Substitutions in a minibinder designed against a DinB-like domain-containing protein

Sequence of the target, a DinB-like domain-containing protein: MTIATETRPSPLTSYFLFQYDLAHEMVLQLAEDFDDETARVAPAPHKPLVWFLGHLTCATDYFSTLHQGTESLVTEEFSLFFAGNDNQDWSLSPSLDEMVATYKLVHARMRDFVETLTDADLDRESPLEPVGDDRLKNLGQALSIIQMHDAYHCGQIGTLRVALGKHVPF

Sequence of the starting binder: MEFKIDPEKIREMRLLLAEHSGEYLVAALVSQVFMFYSAFTGKEVTQEEAIKIVDDLKEKSDSDEELAENAFNYLFGL

The predicted pose of the binder on its target:
Amino acid sequence: MTIATETRPSPLTSYFLFQYDLAHEMVLQLAEDFDDETARVAPAPHKPLVWFLGHLTCATDYFSTLHQGTESLVTEEFSLFFAGNDNQDWSLSPSLDEMVATYKLVHARMRDFVETLTDADLDRESPLEPVGDDRLKNLGQALSIIQMHDAYHCGQIGTLRVALGKHVPF
Amino acid sequence: MEFKIDPEKIREMRLLLAEHSGEYLVAALVSQVFMFYSAFTGKEVTQEEAIKIVDDLKEKSDSDEELAENAFNYLFGL
């Protein structure tokens, strides 16, 4: 491990890395007391944990393929199952351990991409689809959108936890 | 469950962002409302509610740095 000699990313890139890692780590910590059975169930209208992990995985994977031109790290079957908001037969989900591993994998690739960015790179055009009435202008706005998406669903995992009778962190 | 992220690091990164680009500060604070207000308390917060919280703090603030400080005090005063 290199110590004390690594160049830090630019200030804006450092922020995006921090924020993305923050949401990722919070999701993982909120998932720590689930097991394979409890990860597949939720009282209506909540989605279960496996959906959140899969949905966030698909969003991060899509962002990376769109902006890096890399191949997807998930199968088309996985994306059809998790990317949308449909209710599924959650007994058909991959195991919780597999869902966590895949979620970590797409995060690591995304993190490597963001780490290469300069502040000037944030002005690059982004092909990410518009959200609401506003047009996305650049990569920085696209990164902000995907990070808000992660944070929003992280909050929903919190409400799922209350519905399941689990402790909230604070 | 012990959350391992240092609140002072969160504050430091928000101030860094405010120094370099206020453009992204609002989106960052909305994200942190979702994470810290909703995920920690289990209370539902809509996107509209999160934006309103940040907008109210912004109205009370004379600079992006002051907004970052007011948001820190709001989120960790819960």
């Amino acid at each position: 491990m290199t110590i004390a000699t690594e160049t830090r990313p630019s200030p804006l890139t450092s922020y995006f890395l921090f924020q993305y890692d923050l949401a990722h780590e919070m999701v993982l910590q909120l998932a720590e007391d689930f097991d394979d059975e409890t990860a597949r169930v939720a009282p209506a209208p909540h989605k279960p944990l496996v959906w959140f992990l899969g949905h966030l995985t698909c969003a991060t994977d899509y962002f990376s393929t769109l902006h890096q031109g890399t191949e997807s790290l998930v199968t088309e079957e996985f994306s059809l199952f998790f990317a949308g908001n449909d209710n599924q037969d959650w007994s058909l989900s991959p195991s919780l351990d597999e869902m966590v591993a895949t979620y970590k994998l797409v995060h690591a690739r995304m993190r490597d991409f963001v780490e290469t960015l300069t502040d000037a790179d944030l002005d690059r055009e982004s092909p990410l689809e518009p959200v609401g009435d506003d047009r996305l202008k650049n990569l920085g706005q696209a990164l902000s959108i995907i990070q808000m998406h992660d944070a929003y669903h992280c909050g929903q995992i919190g409400t799922l936890r209350v519905a399941l009778g689990k402790h909230v962190p604070f | 469950m012990e959350f391992k992220i240092d609140p002072e690091k969160i504050r430091e990164m928000r101030l860094l962002l405010a120094e370099h680009s206020g453009e992204y500060l609002v989106a960052a604070l909305v994200s942190q409302v979702f994470m810290f207000y909703s995920a920690f308390t289990g209370k539902e917060v809509t996107q509209e509610e999160a934006i309103k919280i940040v907008d109210d703090l912004k109205e009370k603030s004379d600079s992006d740095e002051e907004l970052a400080e007011n948001a820190f005090n709001y989120l960790f005063g819960l």

All structures and binding effects described here were computed, and none was measured.

The first candidate carried R14L. Arg14, in the first helix of the binder, had no persistent contact with the target. The predicted verdict was that the substitution strongly stabilized binding, and the candidate became the parent, the design on which further substitutions were made. Leu14 made no persistent contact either, although binder Tyr24 now also packed against target Gln141. Leucine may have steadied the helix or the binder's own packing, but the contacts did not explain so large a gain.

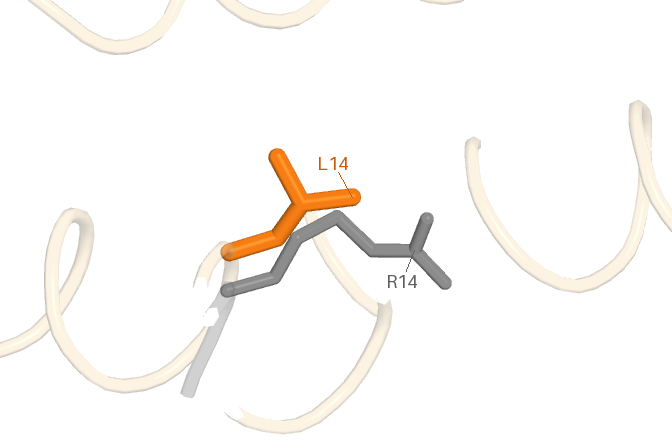
R14L, with no target residue near enough to draw; close-ups show the old side chain in gray, the new one in orange and target residues in blue. Dashes in these pictures mark polar contacts in a single prediction; the discussion ignores those that don't recur across predictions.

The next candidate combined Y24R and E44D. Tyr24, in the second helix, lay against target Leu12, Phe16, Gly140 and Gln141, while the loop residue Glu44 grazed target Thr159. Per the model, the pair greatly impaired recognition of the target, and the parent was kept. Arg24 retained only Leu12, Asp44 remained marginal, and binder Ala27 lost target Met148. A flexible, charged side chain probably replaced the aromatic ring poorly on this largely nonpolar patch, although E44D may have contributed.

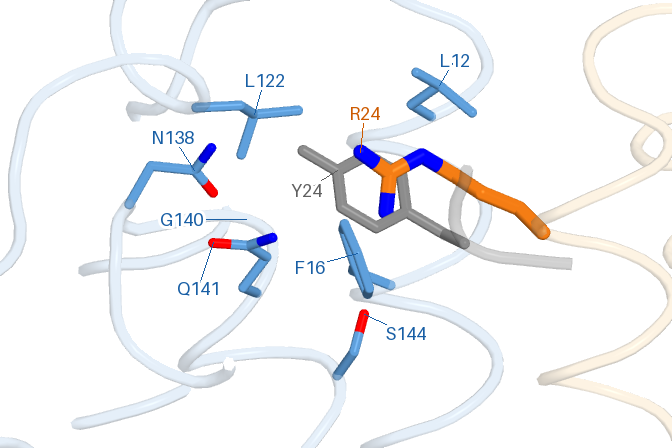
Y24R beside target Leu12, Phe16, Gly140 and Gln141.

Q32K, F34Q and F40V were made together in the second helix. Gln32 had hydrogen-bonded to target Gln19, Phe34 had packed against Ala151 and Tyr152, and Phe40 against Phe170. Predicted binding after these substitutions was much weaker, and they were discarded. Lys32 hydrogen-bonded to target Tyr15 and Gln19, Gln34 kept only Tyr152, and Val40 still reached Phe170. Binder Glu44 gained a hydrogen bond to Tyr152, but Tyr24 lost Gln141 and Ala27 lost Met148. The added polar contacts apparently could not offset the reduced hydrophobic packing, though no single substitution could be blamed.

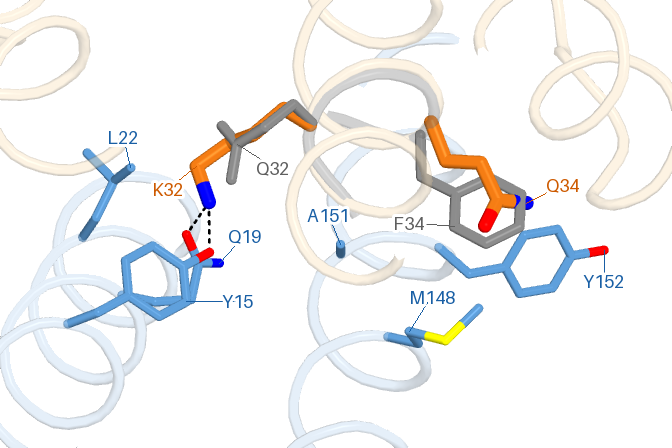
F34Q and Q32K with target Tyr15, Gln19, Ala151 and Tyr152.

V45F altered a binder loop residue that lay at the fringe of target Tyr152. The substitution was predicted to weaken binding to the target and was not retained. Phe45 engaged Tyr152 no more closely than valine had. Binder Met13 and Gln32 gained contacts with target Ser14 and Tyr15, respectively, while Ser21 lost Leu12, Tyr24 lost Gln141 and Ala27 lost Met148. The bulky ring may have shifted the binder without finding a surface of its own to cover.

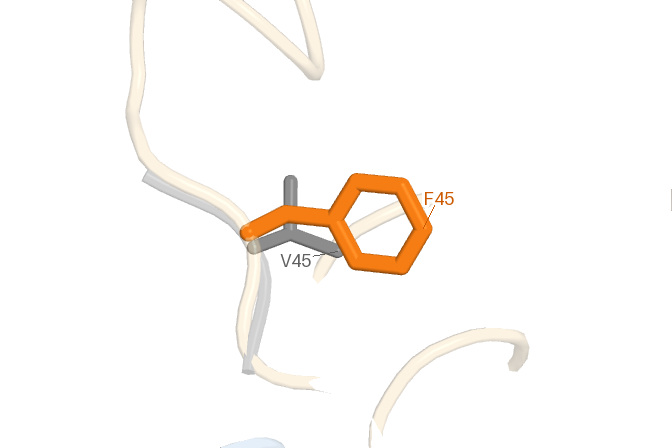
V45F, with no target residue within drawing distance.

Another candidate carried F3Y, H20E and E23K. Phe3, in the N-terminal loop, rested on target Gln29, Leu30 and Pro169, His20 packed against Pro11, and Glu23 hydrogen-bonded to Gln141. When the set was evaluated for its effect on binding, the computed call was neutral, and the parent stood. Tyr3 only brushed Gln29. Glu20 packed against Pro11 and Leu12 but sat near the like charge of target Asp119, whereas Lys23 formed a salt bridge with target Asp123. Gains and losses may have cancelled.

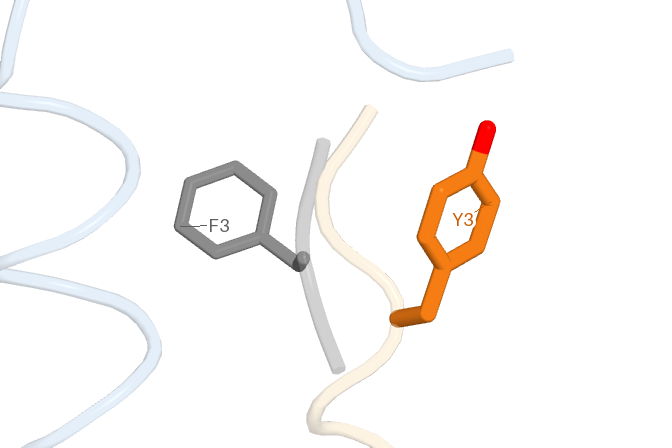
F3Y, with the old binder superimposed on the new pose and no target residue near enough to draw.

F3Y was then combined with L17Y and M35S. Besides the contacts of Phe3, these positions supplied the packing of Leu17 on target Tyr15 and of Met35 on target Leu22, Ala23, Met26, Ala151 and Cys154. The predicted verdict was strongly destabilizing for binding, and the candidate was dropped. The model could not place the binder reliably, so no new contacts could be assigned. Because F3Y had been tolerated in another combination, suspicion fell on the other substitutions. Serine would leave the hydrophobic site of Met35 largely empty, and tyrosine might crowd Tyr15.

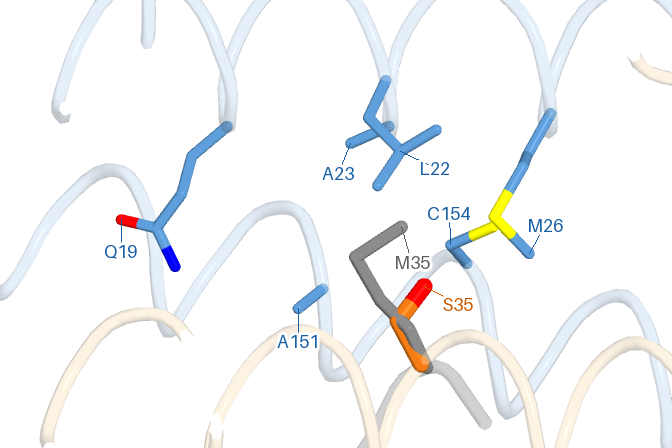
M35S with target Leu22, Ala23, Met26, Ala151 and Cys154.

A28V was paired with F76T. Ala28, in the second helix, sat against target Tyr15, and Phe76, in the fourth, had no lasting target contact. Per the model, recognition of the target was severely impaired, so neither was kept. Val28 still touched Tyr15, and Thr76 stayed off the interface. Binder Phe3 gained target Phe170, and Lys4 gained Gln29 and a salt bridge with target Glu32, but Ser21, Tyr24 and Ala27 lost their respective contacts with Leu12, Gln141 and Met148. Branched valine may have been too bulky, or removing Phe76 may have loosened the binder's fold.

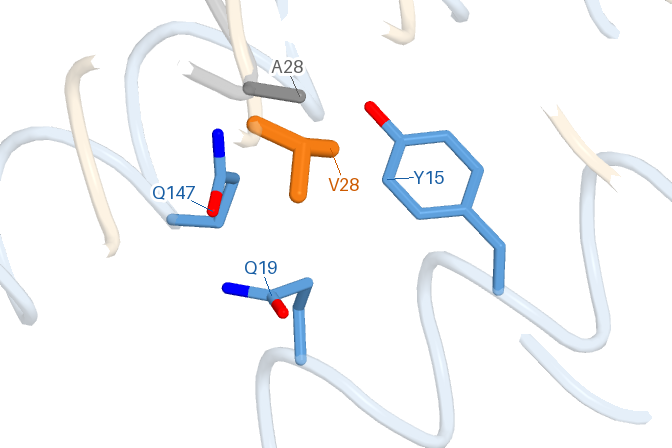
A28V near target Tyr15, Gln19 and Gln147.

I5M, I10Y and Y24L followed. Ile5 had touched target Met26, Ile10 had touched Phe18 and Leu22, and Tyr24 had covered the patch around Phe16 and Gly140. Binding after these substitutions was computed to be much weaker, and the parent was unchanged. Met5 moved to Phe18 and Leu22, and Tyr10 kept the partners of isoleucine, but Leu24 reached only Leu12. Binder Gln32 gained Tyr15 and Phe34 gained Met148, while Ser21 and Ala27 lost their contacts. Leucine thus covered no more than arginine had, suggesting that position 24 needed a broad ring as well as hydrophobicity, though Y24L was not tested alone.

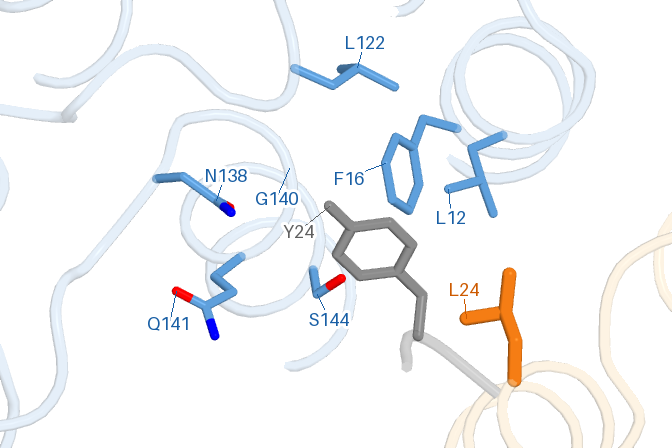
Y24L beside target Leu12, Phe16, Gly140 and Gln141.

E2Q and M35A changed Glu2, which skimmed target Gln29, and Met35, which spanned target Leu22, Ala23, Met26, Ala151 and Cys154. Together they were predicted to weaken binding greatly and were set aside. Gln2 remained peripheral, and Ala35 kept only Met26 and Ala151. Binder Ser31 picked up Met148 as Ala27 lost it, and Tyr24 lost Gln141. Shortening Met35 was the likelier cause, consistent with the earlier serine candidate, since neither small residue could fill the space occupied by methionine.

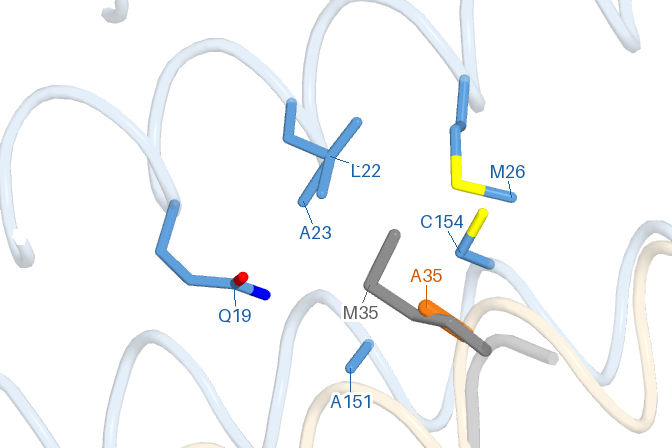
M35A with target Leu22, Ala23, Met26, Ala151 and Cys154.

E23F and Y24N replaced neighbors in the second helix, removing the hydrogen bond from Glu23 to target Gln141 and the ring that lay on Leu12, Phe16, Gly140 and Gln141. The computed call on binding was strongly unfavorable, and the parent was retained. Phe23 packed against Gln141, while Asn24 touched Leu12 and hydrogen-bonded to target Ser144. Binder Ala39 gained Phe170, and Ser21 lost Leu12. Like arginine and leucine, asparagine left Phe16 and Gly140 uncovered, and the new hydrogen bond apparently did not compensate.

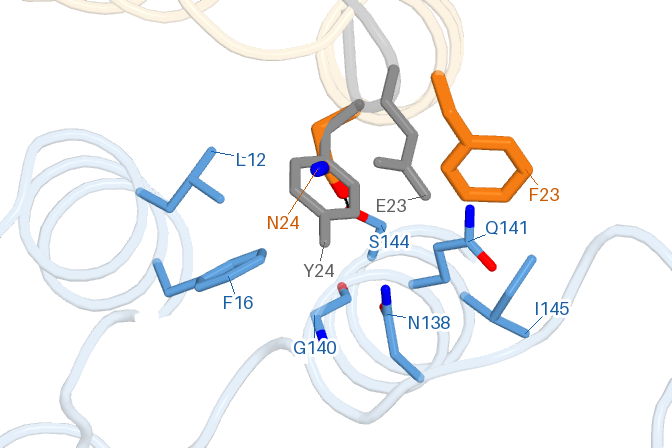
Y24N and E23F with target Leu12, Phe16, Gly140, Gln141 and Ser144.

L17H was tested alone, at the position in the first helix where leucine packed against target Tyr15. The predicted verdict was strongly destabilizing for binding, and Leu17 was kept. His17 still touched Tyr15, but binder Ser21 lost target Leu12. Burying a polar imidazole probably cost more than its packing returned. Together with the earlier tyrosine candidate, this suggested a preference for an aliphatic side chain over a ring bearing polar groups.

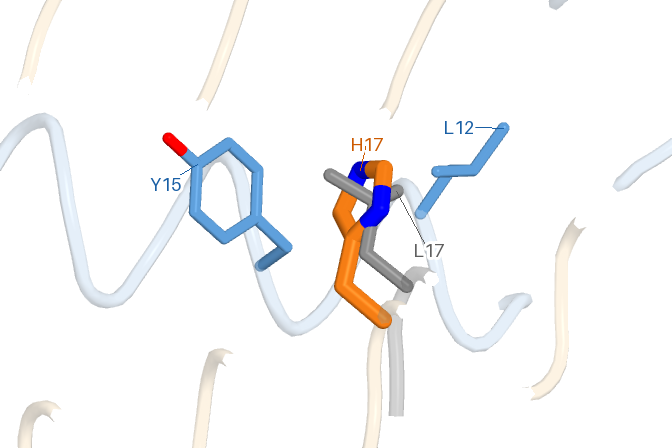
L17H next to target Leu12 and Tyr15.

E2K, F3L and L15V were introduced near the binder's N-terminus. Glu2 grazed target Gln29, Phe3 packed against Gln29, Leu30 and Pro169, and Leu15 had no regular target contact. Per the model, the set probably enhanced recognition of the target, and the candidate became the parent. Lys2 lightly touched Gln29 and Pro169, Leu3 packed against Leu30 and Pro169, and Val15 stayed off the interface. Binder Met13 gained target Ser14, and Gln32 gained a hydrogen bond to Tyr15. Leucine may have fitted this edge more easily, or lysine may have suited the acidic target, but their effects were not separated.

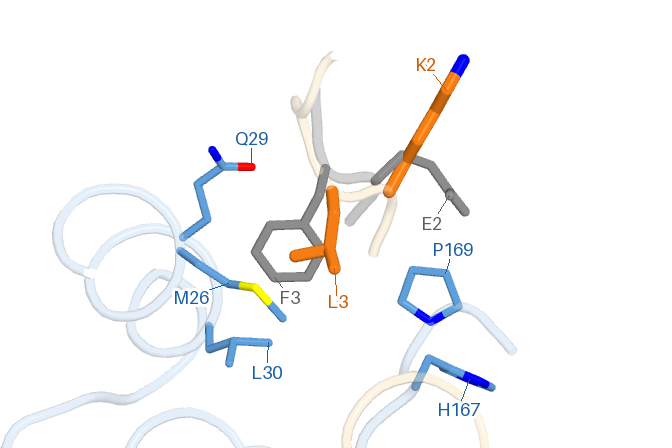
F3L and E2K with target Met26, Gln29, Leu30 and Pro169.

M13F was combined with A39W. Met13 lay against target Ser14, Tyr15 and Phe18, while Ala39, in the second helix, fell just short of packing on Met26, Val168, Pro169 and Phe170. Predicted binding after the pair was about the same, and neither was adopted. Phe13 exchanged Ser14 for Gln19, and Trp39 packed against Met26, Gln29, Leu30 and Pro169. Binder Lys2, Lys4 and Ile5 also gained contacts, but Leu16 lost Pro11, Ser21 lost Leu12 and Gln32 lost its hydrogen bond to Tyr15. Better filling at one end of the interface may have been offset by loosening at the other.

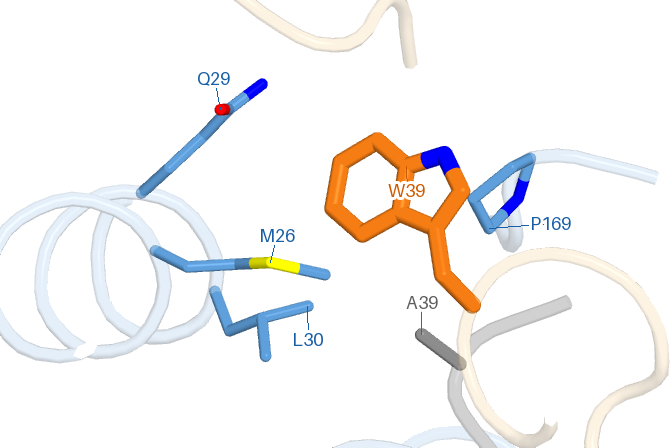
A39W with target Met26, Gln29, Leu30 and Pro169.

A39I and A71V changed the same loosely fitting Ala39 and a residue of the fourth helix that had no persistent target contact. These substitutions were predicted to strengthen binding, and the candidate became the parent. Ile39 packed against target Met26, Leu30 and Pro169, while Val71 remained off the interface. Binder Ile5 gained Met26, and Met1 lost Gln29. Isoleucine plausibly filled the hydrophobic space without the rearrangement seen in the tryptophan candidate, although Val71 may also have helped through the fold.

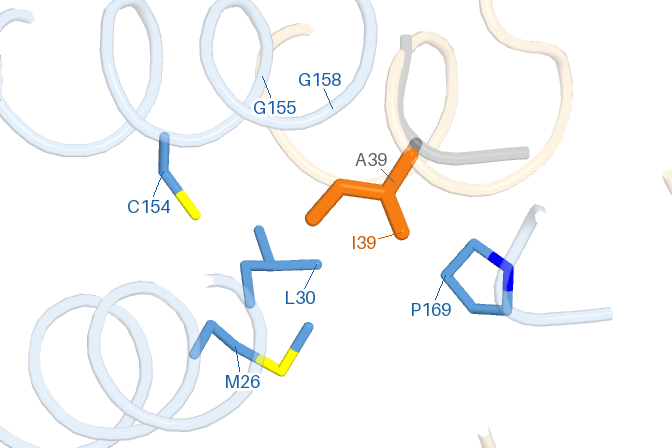
A39I with target Met26, Leu30, Cys154 and Pro169.

E23K was paired with F34L. Glu23 now only skirted target Asn138 and Gln141, and Phe34 packed against Ala151 and Tyr152. The computed call on binding was neutral, and the parent was kept. Lys23 again formed a salt bridge with target Asp123, and Leu34 preserved both contacts of phenylalanine, which glutamine had not. Position 34 therefore seemed to need hydrophobic bulk more than aromaticity, while the salt bridge, probably exposed to solvent, brought no evident gain.

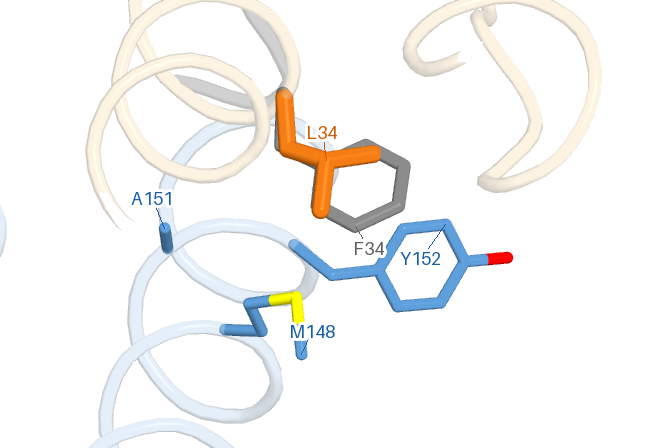
F34L with target Met148, Ala151 and Tyr152.

The best design carried E2K, F3L, R14L, L15V, A39I and A71V. It had a confidently modelled interface and was predicted to bind much better than the starting binder.

Its sequence was: MKLKIDPEKIREMLVLLAEHSGEYLVAALVSQVFMFYSIFTGKEVTQEEAIKIVDDLKEKSDSDEELAENVFNYLFGL

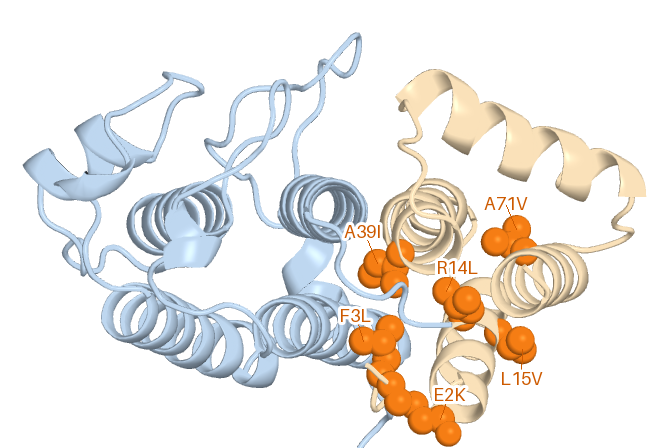
The final complex, with the target in pale blue, the binder in pale orange and side chains that differ from the start as orange spheres.

Overall, the predictions favored a mostly hydrophobic interface carried by the binder's first two helices. They favored tyrosine at position 24 over target Leu12, Phe16, Gly140 and Gln141, a long nonpolar side chain such as Met35 against Leu22, Ala23, Met26 and Cys154, and aliphatic Leu17 on Tyr15. Binder Phe34 or Leu34 suited Ala151 and Tyr152, medium-sized Leu3 and Ile39 suited the patch around Met26, Leu30 and Pro169, and Gln32 supplied hydrogen bonds to Tyr15 and Gln19. Leu14 was strongly favored over arginine despite lying off the interface. The predictions argued against replacing Tyr24, shortening Met35, placing a polar ring at position 17 or adding bulk at position 45, and more tentatively against enlarging Ala28, removing Phe76 or making position 34 polar. Most of these preferences came from combined substitutions, and added hydrogen bonds or salt bridges did not appear to make up for lost packing.